# Shaping a nanobody against an Imm53 family immunity protein

The starting design is a 116-residue nanobody that lies across the strands and loops of an Imm53 family immunity protein from Pectobacterium. All structures and outcomes here are model predictions, not experimental results.

Target: MNNEILLYLQSWYLSKCNGEWEHHHGIDISTIDNPGWKVVLTGENGRRSIEMNNDLDESDWVVIKANDGEFKAYGDPEKLNFIFEKLKEWLD

Starting nanobody: QVQLVESGGGLVRTGGSLRLSCAASGSGSWFVFFKWYRQAPGLQREWIATIILRRVKFYASSVEGRFTGSRENEETVYLYLNNLEPEDTAVYYCEVEDGSTDRTYWGQGTQVTVSS

This is the structural model for those sequences.
């Protein structure tokens, strides 16, 4: 397990909390029935745009769309760590 | 506002084929997943297919091998129904999730009737 990404995201979240921001924004991670993962982060600004549409087959697919303030990704059941790596890159 | 329209249903004989279409539209929308469902009279709605991007497709066991989904573009998918049987008679619905809003939309459905 890669604790570095989890600690990175935890530190990022702490750095954003100010008594107001966390009532409107944050990270949502859920399973979906496609099957797979959905990861959404809101509440940034000035970030680079990312678009990734990779669909090799039913066991290897990931979709990412991020703009200056929102990161949203969907992936097959084995893509959670990959999505977190891309999220960290978007936040770097 | 997203609008979702199914079409292509009709009356066919056992063994026949149909192509259903599902077209989603909406300014600023992002459609990643299209799903097909069907509902026969008196029964619950049954999931039959999911189409992700262009190549990833999942099917319910009741239709696998006979039905094939395809995605033409970001807004349009097809469902090819082959070797139809009377048990396939149902209203067929398309569902789409708009990734921009996290809202789910359904069309009004298209009737497929398979006669002996």
């Amino acid at each position: 397990m890669n604790n570095e990404i989890l600690l990175y995201l935890q530190s990022w979240y702490l750095s954003k909390c100010n008594g107001e921001w966390e009532h409107h924004h944050g990270i949502d991670i859920s399973t979906i029935d496609n099957p797979g993962w959905k990861v959404v982060l809101t509440g940034e600004n000035g970030r680079r745009s990312i678009e990734m549409n990779n669909d090799l087959d039913e066991s290897d697919w990931v979709v990412i769309k991020a703009n200056d303030g929102e990161f949203k990704a969907y992936g097959d059941p084995e893509k959670l760590n990959f999505i977190f790596e891309k999220l960290k890159e978007w936040l770097d | 506002q997203v609008q979702l329209v199914e079409s292509g249903g009709g009356l066919v004989r056992t063994g026949g084929s149909l192509r259903l279409s599902c077209a989603a539209s909406g300014s600023g929308s992002w459609f990643v997943f299209f799903k097909w469902y069907r509902q026969a009279p008196g029964l619950q709605r049954e999931w039959i297919a999911t189409i992700i991007l262009r190549r990833v497709k999942f099917y319910a066991s009741s239709v696998e091998g006979r039905f094939t989904g395809s995605r033409e573009n970001e807004e349009t998918v097809y469902l090819y129904l082959n070797n139809l049987e009377p048990e396939d008679t149902a209203v067929y619905y398309c569902e789409v999730e708009d990734g921009s809003t996290d809202r789910t939309y359904w069309g009004q459905g298209t009737q497929v009737t398979v006669s002996s």

Residues are numbered sequentially along each chain, not by an antibody scheme. The binder's CDR1 (positions 30–35 here) sets hydrophobic side chains against target W61, V63 and Y74. Its CDR2 (52–58) runs alongside target D55 to E58, and its CDR3 (97–102) reaches target K38 and K72.

Each mutant is made from the running best, initially the starting design, and compared with it. Replaced residues always belong to the binder, and the partners they touch to the target.

## W30I/V32E/I52F

Q: W30 rests on target V63, K65, K72 and Y74, V32 on V63 and Y74, and I52 on N34 and W61. How does W30I/V32E/I52F affect recognition?

A: Predicted recognition suffers greatly, and the binder cannot be placed reliably. Shrinking W30, putting a charge against a hydrophobic patch and crowding target W61 could each contribute.

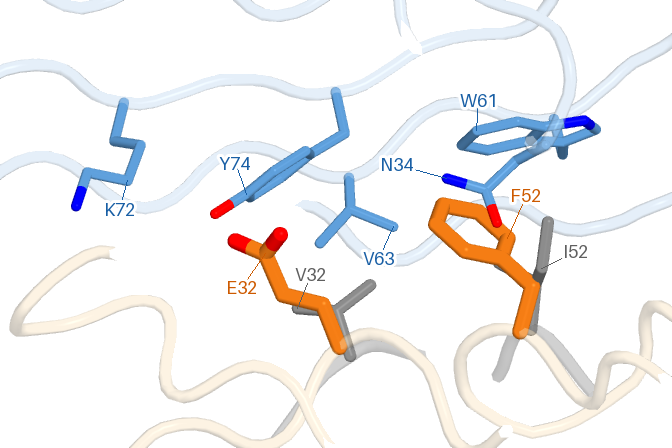
I52F and V32E, laid onto the earlier pose near target W61, V63 and Y74, with old side chains gray, new ones orange and target residues blue. These views use one predicted model apiece and draw its polar contacts as dashes; only those that persist from model to model count as bonds in the text.

## V56S/S100W

Q: V56 touches target D55, D57, E58 and W61, while S100 only grazes K72. Would V56S/S100W outcompete the running best?

A: Yes, plausibly it would, and it becomes the running best. S56 hydrogen-bonds to target D55, and W100 lies against K65 and E70. The added aromatic surface and a smaller residue at 56 may both help, despite the lost salt bridge from binder E97 to target K38.

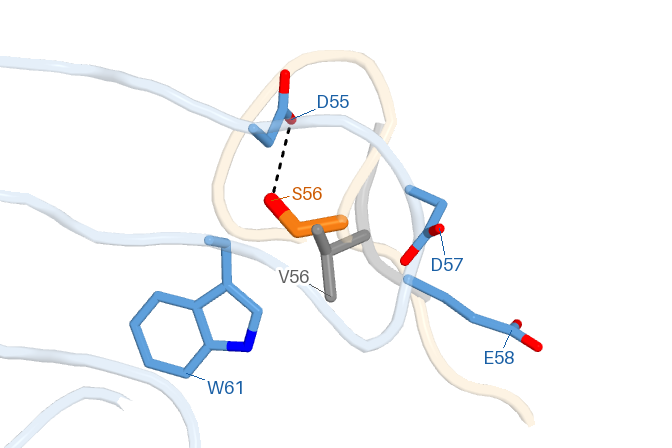
V56S beside target D55, D57, E58 and W61.

## F33I/G99S

Q: F33 nestles against target I32, N34, W61 and Y74, and G99 makes a backbone hydrogen bond to K72. Would you expect F33I/G99S to loosen the binder's hold?

A: Yes, the predicted hold loosens. S99 adds a hydrogen bond to target Y74, but I33 no longer reaches I32 or W61. Losing the ring may cost more than the new bond returns.

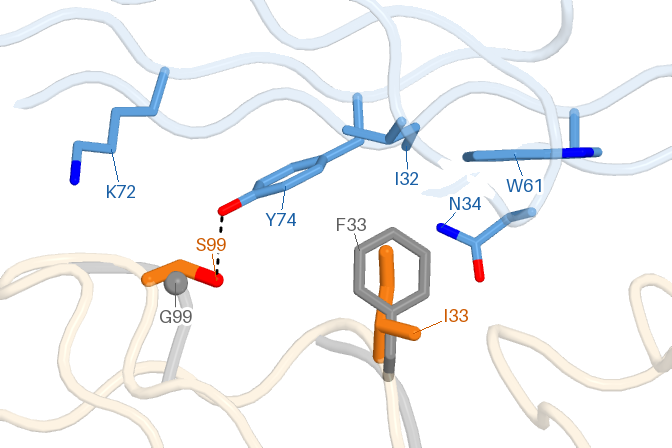
F33I and G99S near target I32, W61, K72 and Y74.

## S56D/G99A/D102M

Q: S56 hydrogen-bonds to target D55 and G99 to K72, while D102 forms salt bridges with K38 and K72. Does S56D/G99A/D102M at least match the running best?

A: No, it is predicted to fall far short, with no dependable pose. D56 would bring negative charge to an acidic stretch of the target, and methionine cannot form salt bridges.

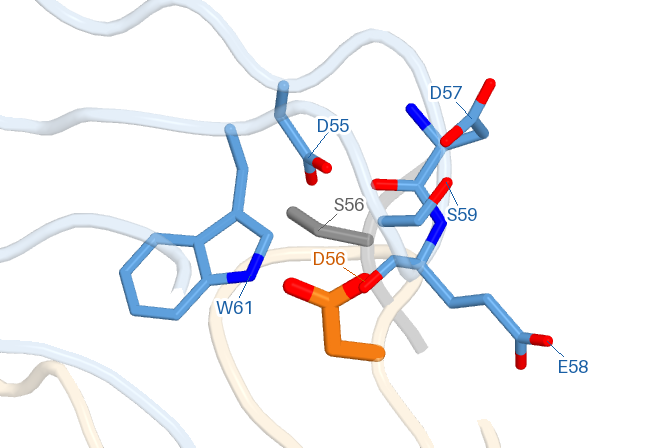
S56D near target D55, D57, E58 and W61.

## K35S/D102W

Q: K35 pairs with target D33, and D102 with K38 and K72. What does K35S/D102W do to recognition?

A: Modelled recognition drops sharply. S35 finds no lasting partner, while W102 spreads over target K38, V40, K72 and Y74. That extra surface apparently cannot make up for the missing charge pairs.

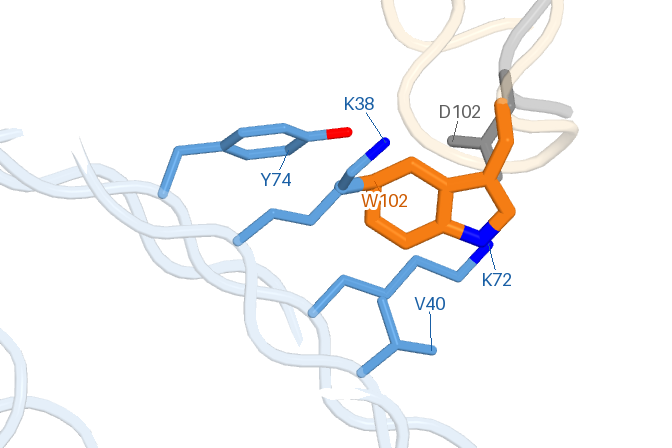
D102W against target K38, V40, K72 and Y74.

## W30Q/V32W/R55Y

Q: W30 covers target V63 to K65, K72 and Y74, V32 touches Y74, and R55 forms a salt bridge with D55. Would W30Q/V32W/R55Y outcompete the running best?

A: No, it would plausibly lose by a wide margin. No trustworthy pose emerges, so the cause is unclear, though the mutant gives up both a broad hydrophobic contact and a positive charge facing acidic residues.

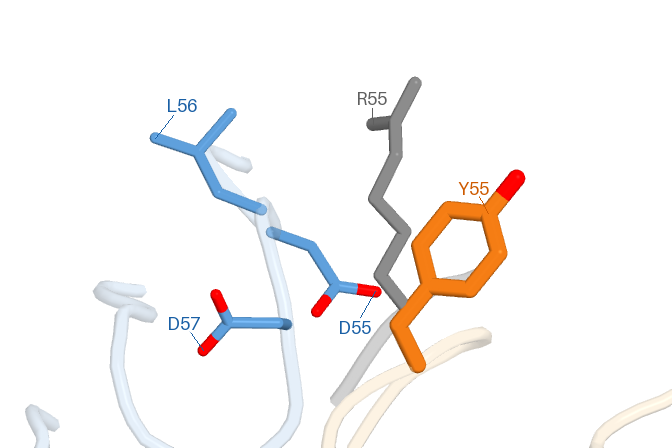
R55Y near target D55, L56 and D57.

## W30F/S56T/W100D

Q: W30 spans target V63 to K65, K72 and Y74, S56 meets D55 and W61, and W100 rests on K65 and E70. Should W30F/S56T/W100D loosen the hold?

A: Yes, the computed hold loosens greatly. T56 keeps the bonds to target D55, and D100 gains a salt bridge with K65, but F30 covers only V63 and K65. Giving up both tryptophans probably outweighs the new charge pair.

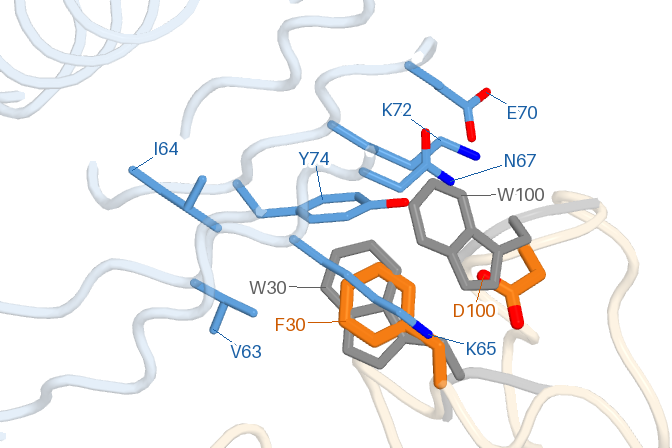
W30F and W100D near target V63, K65, E70 and K72.

## R55K/G99F

Q: R55 runs along target D55 to E58, forming a salt bridge with D55, and G99 bonds to K72 through its backbone. Is R55K/G99F at least as good as the running best?

A: Yes, it is predicted to surpass it, and it is carried forward. K55 loses the salt bridge but keeps a backbone bond to target D55. F99 retains the K72 bond and covers V63, K65, K72 and Y74, partly taking over from binder W30. The ring is the likelier source of the gain, though neither replacement is tried alone.

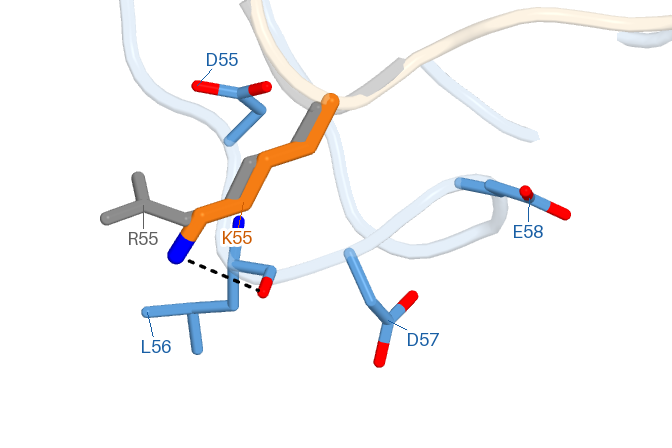
R55K beside target D55, L56, D57 and E58.

## W30F/K55N/F99S

Q: W30 now touches target N53, V63 and K65, K55 lies along D55 and D57, and F99 covers V63, K65, K72 and Y74. How does recognition respond to W30F/K55N/F99S?

A: It suffers badly in the prediction. F30 loses target N53, N55 keeps the backbone bond to D55, and S99 hydrogen-bonds to Y74 but leaves V63 and K65. Reduced aromatic cover is a likely cause, perhaps with the lost positive charge.

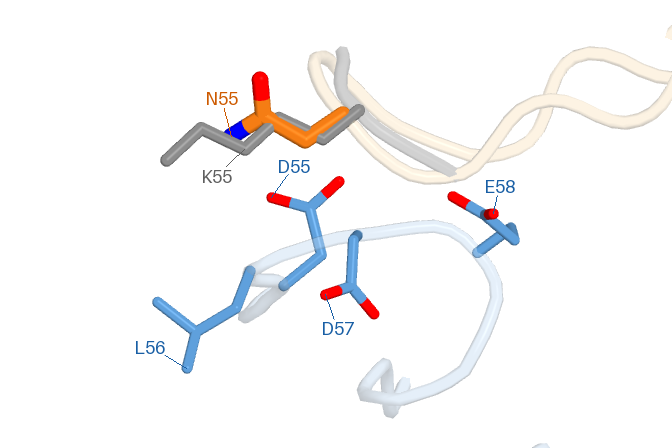
K55N beside target D55, L56, D57 and E58.

## W30F/F99G/W100S

Q: W30 and F99 share target V63 and K65, and W100 lies on K65, A66 and E70. Would W30F/F99G/W100S beat the running best?

A: No, plausibly it would lose. F30 picks up target Y74, but G99 keeps only the backbone bond to K72, and S100 makes no persistent contact. This again suggests that the CDR3 rings matter.

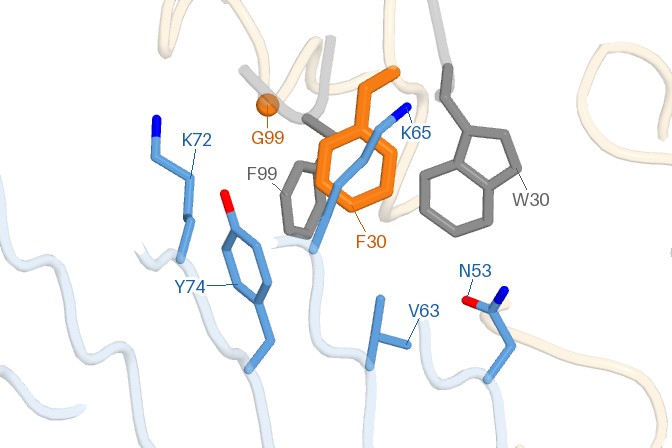
F99G and W30F near target V63, K65, K72 and Y74.

## I52V/L53I/F99P

Q: I52 touches target W61, L53 meets N53 to D55 and V63, and F99 covers and hydrogen-bonds to K72. Would you expect I52V/L53I/F99P to loosen the hold?

A: Yes, the modelled hold weakens drastically, and the pose becomes uncertain. Proline lacks both an aromatic ring and a backbone NH and may distort CDR3, though the CDR2 replacements could share the blame.

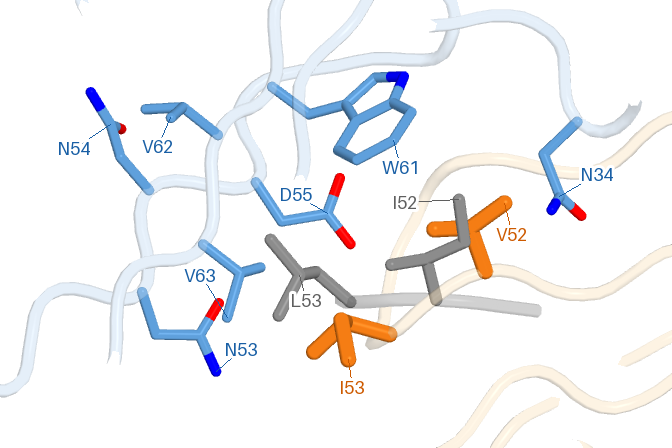
L53I and I52V near target N53, D55, W61 and V63.

## K35Y/D102M

Q: K35 pairs with target D33, while D102 pairs with K38 and K72 and hydrogen-bonds to Y74. Does K35Y/D102M measure up to the running best?

A: No, it is expected to fall well short. Y35 hydrogen-bonds to target N34, and M102 merely rests on K38. As with K35S/D102W, neutral contacts seem a poor exchange for salt bridges.

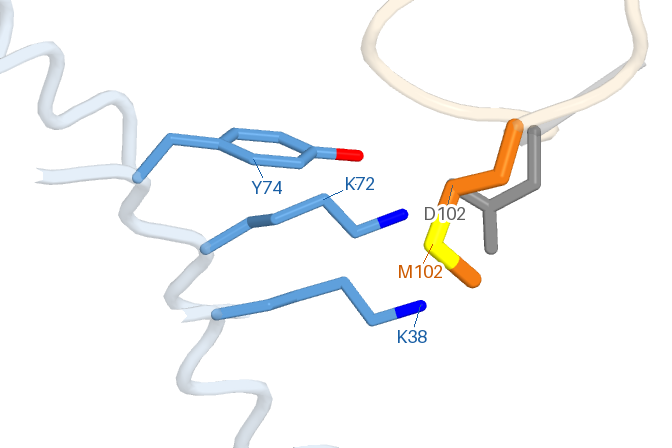
D102M near target K38, K72 and Y74.

## L53R/K57T/W100D

Q: L53 sits against target N53 to D55 and V63, K57 brushes E58, and W100 lies on K65, A66 and E70. What is the effect of L53R/K57T/W100D on recognition?

A: Predicted recognition is much poorer. R53 hydrogen-bonds to target N53 but leaves V63, T57 has no stable partner, and D100 pairs with K65. Lost hydrophobic contact probably outweighs the polar gains.

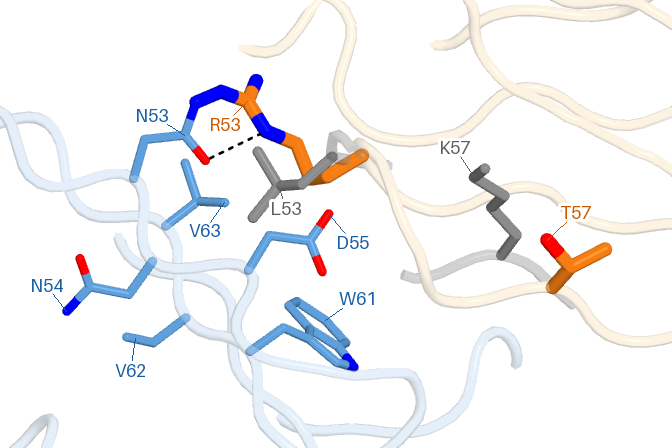
L53R and K57T near target N53, D55, W61 and V63.

## F33Y/L53I

Q: F33 contacts target N34, W61 and Y74, and L53 contacts N53 to D55 and V63. Would F33Y/L53I outcompete the running best?

A: No, it would plausibly lose heavily. Y33 retains only target N34, while I53 trades N53 and N54 for W61. Both replacements are chemically modest, which suggests a fit with little room for an added hydroxyl or different branching.

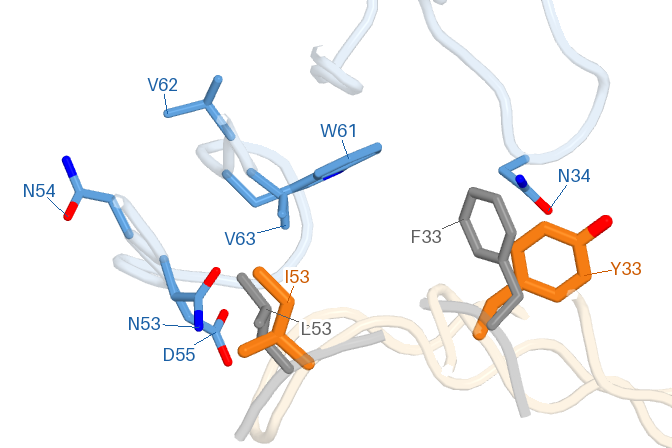
L53I and F33Y near target N34, N53, W61 and V63.

## S56A/F58L/E97T

Q: S56 touches target W61 and makes a backbone bond to D55, F58 leans on E58, and E97 hydrogen-bonds to Y74. Should S56A/F58L/E97T loosen the hold?

A: No, the predicted hold tightens, making this the running best. A56 keeps serine's contacts, L58 moves to target N34, and T97 has no regular partner. Binder K57 gains a backbone hydrogen bond with target E58, so CDR2 may settle more closely, though the contacts only partly explain the gain.

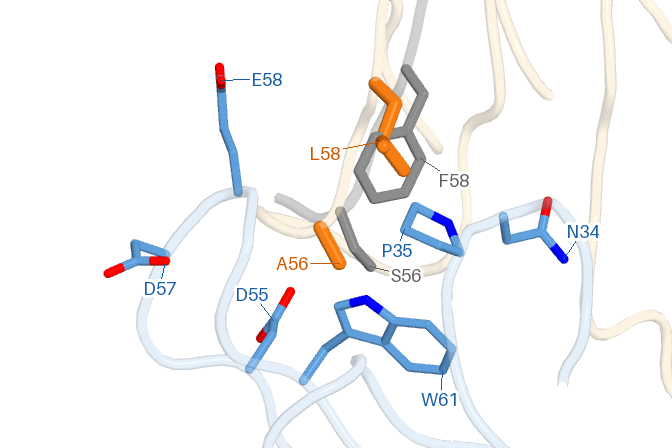
S56A and F58L near target N34, D55, E58 and W61.

## A56F/F99H/W100Y

Q: A56 sits by target D55 and W61, F99 covers V63, K65, K72 and Y74, and W100 covers K65, A66, E70 and K72. Is A56F/F99H/W100Y at least a match for the running best?

A: No, it falls far short in the model, without a credible pose. Phenylalanine may be too bulky at 56, and both new CDR3 rings offer less hydrophobic surface.

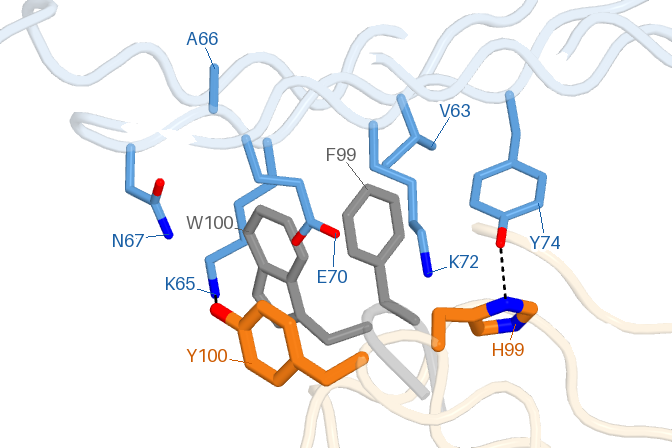
F99H and W100Y near target V63, K65, E70 and K72.

## I52A/R54E/W100Y

Q: I52 touches target W61, R54 makes a backbone bond to D55, and W100 spans K65, A66, E70 and K72. How does I52A/R54E/W100Y change recognition?

A: Computed recognition suffers greatly. A52 no longer reaches target W61, and Y100 rests only on K65. E54 keeps the backbone bond but puts negative charge beside target D55, probably adding repulsion to the lost contacts.

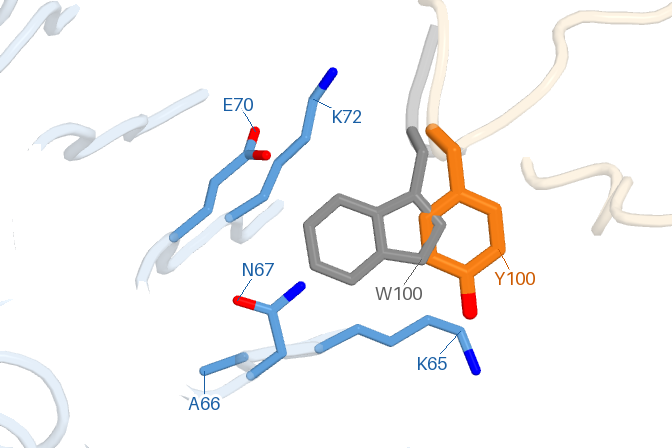
W100Y near target K65, A66, E70 and K72.

## F33Q/A56V/L58F

Q: F33 meets target I32, N34, W61 and Y74, A56 meets D55 and W61, and L58 touches N34. Would F33Q/A56V/L58F win out over the running best?

A: No, plausibly it would trail far behind. Q33 only hydrogen-bonds to target N34, V56 loses the backbone bond to D55, and F58 just skims D33 and N34. Binder K57 also loses its bond to target E58. The missing ring and a displaced CDR2 may both matter.

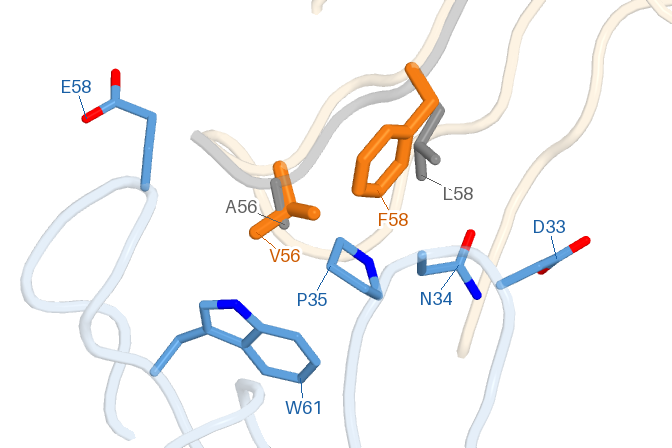
A56V and L58F near target N34, E58 and W61, with the old binder laid onto the new pose.

## V32D/I52H

Q: V32 rests on target Y74, and I52 on W61. Would you expect V32D/I52H to loosen the hold?

A: Yes, the predicted hold is far looser, and no convincing placement is found. Charged or polar side chains probably suit these aromatic partners poorly.

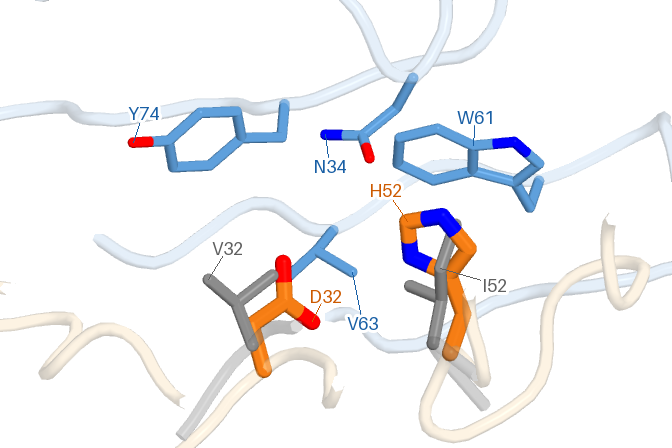
V32D and I52H, laid onto the earlier pose near target W61, V63 and Y74.

## The overall best design

The overall best carries R55K/V56A/F58L/E97T/G99F/S100W relative to the start. It is predicted to bind far better than the starting design, with a confidently modelled interface.

Final nanobody: QVQLVESGGGLVRTGGSLRLSCAASGSGSWFVFFKWYRQAPGLQREWIATIILRKAKLYASSVEGRFTGSRENEETVYLYLNNLEPEDTAVYYCEVTDFWTDRTYWGQGTQVTVSS

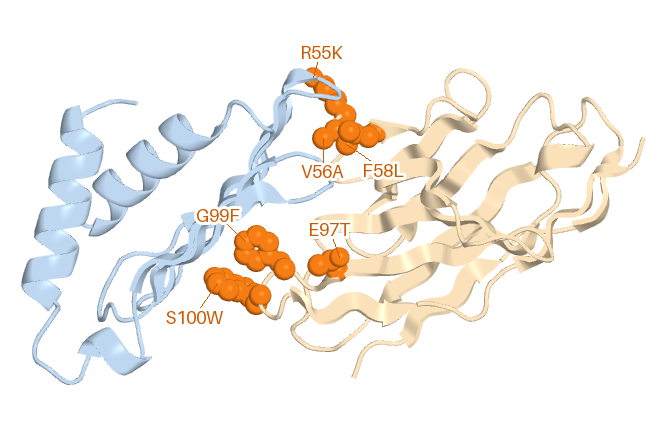
The final complex, with the target pale blue, the binder pale orange and side chains that differ from the start as orange spheres.

## What this target wants

Because the replacements come in groups, preferences at single positions are inferences. The predictions favor large hydrophobic rings at binder W30, F99 and W100, covering target V63, Y74 and the long side chains of K65 and K72. They also favor keeping binder V32, F33, I52 and L53 around target W61, V63 and Y74.

Along target D55 to E58, they favor backbone hydrogen bonds from CDR2, with positive residues at binder positions 54 and 55, alanine or serine at 56, and perhaps leucine at 58. Binder K35 and D102 supply salt bridges to target D33 and to K38 and K72, respectively, whereas binder E97 appears dispensable.

The predictions argue against acidic residues beside target D55, bulk at binder position 56, polar replacements in the hydrophobic patch, shrinking the large rings, and neutralizing binder K35 and D102 together.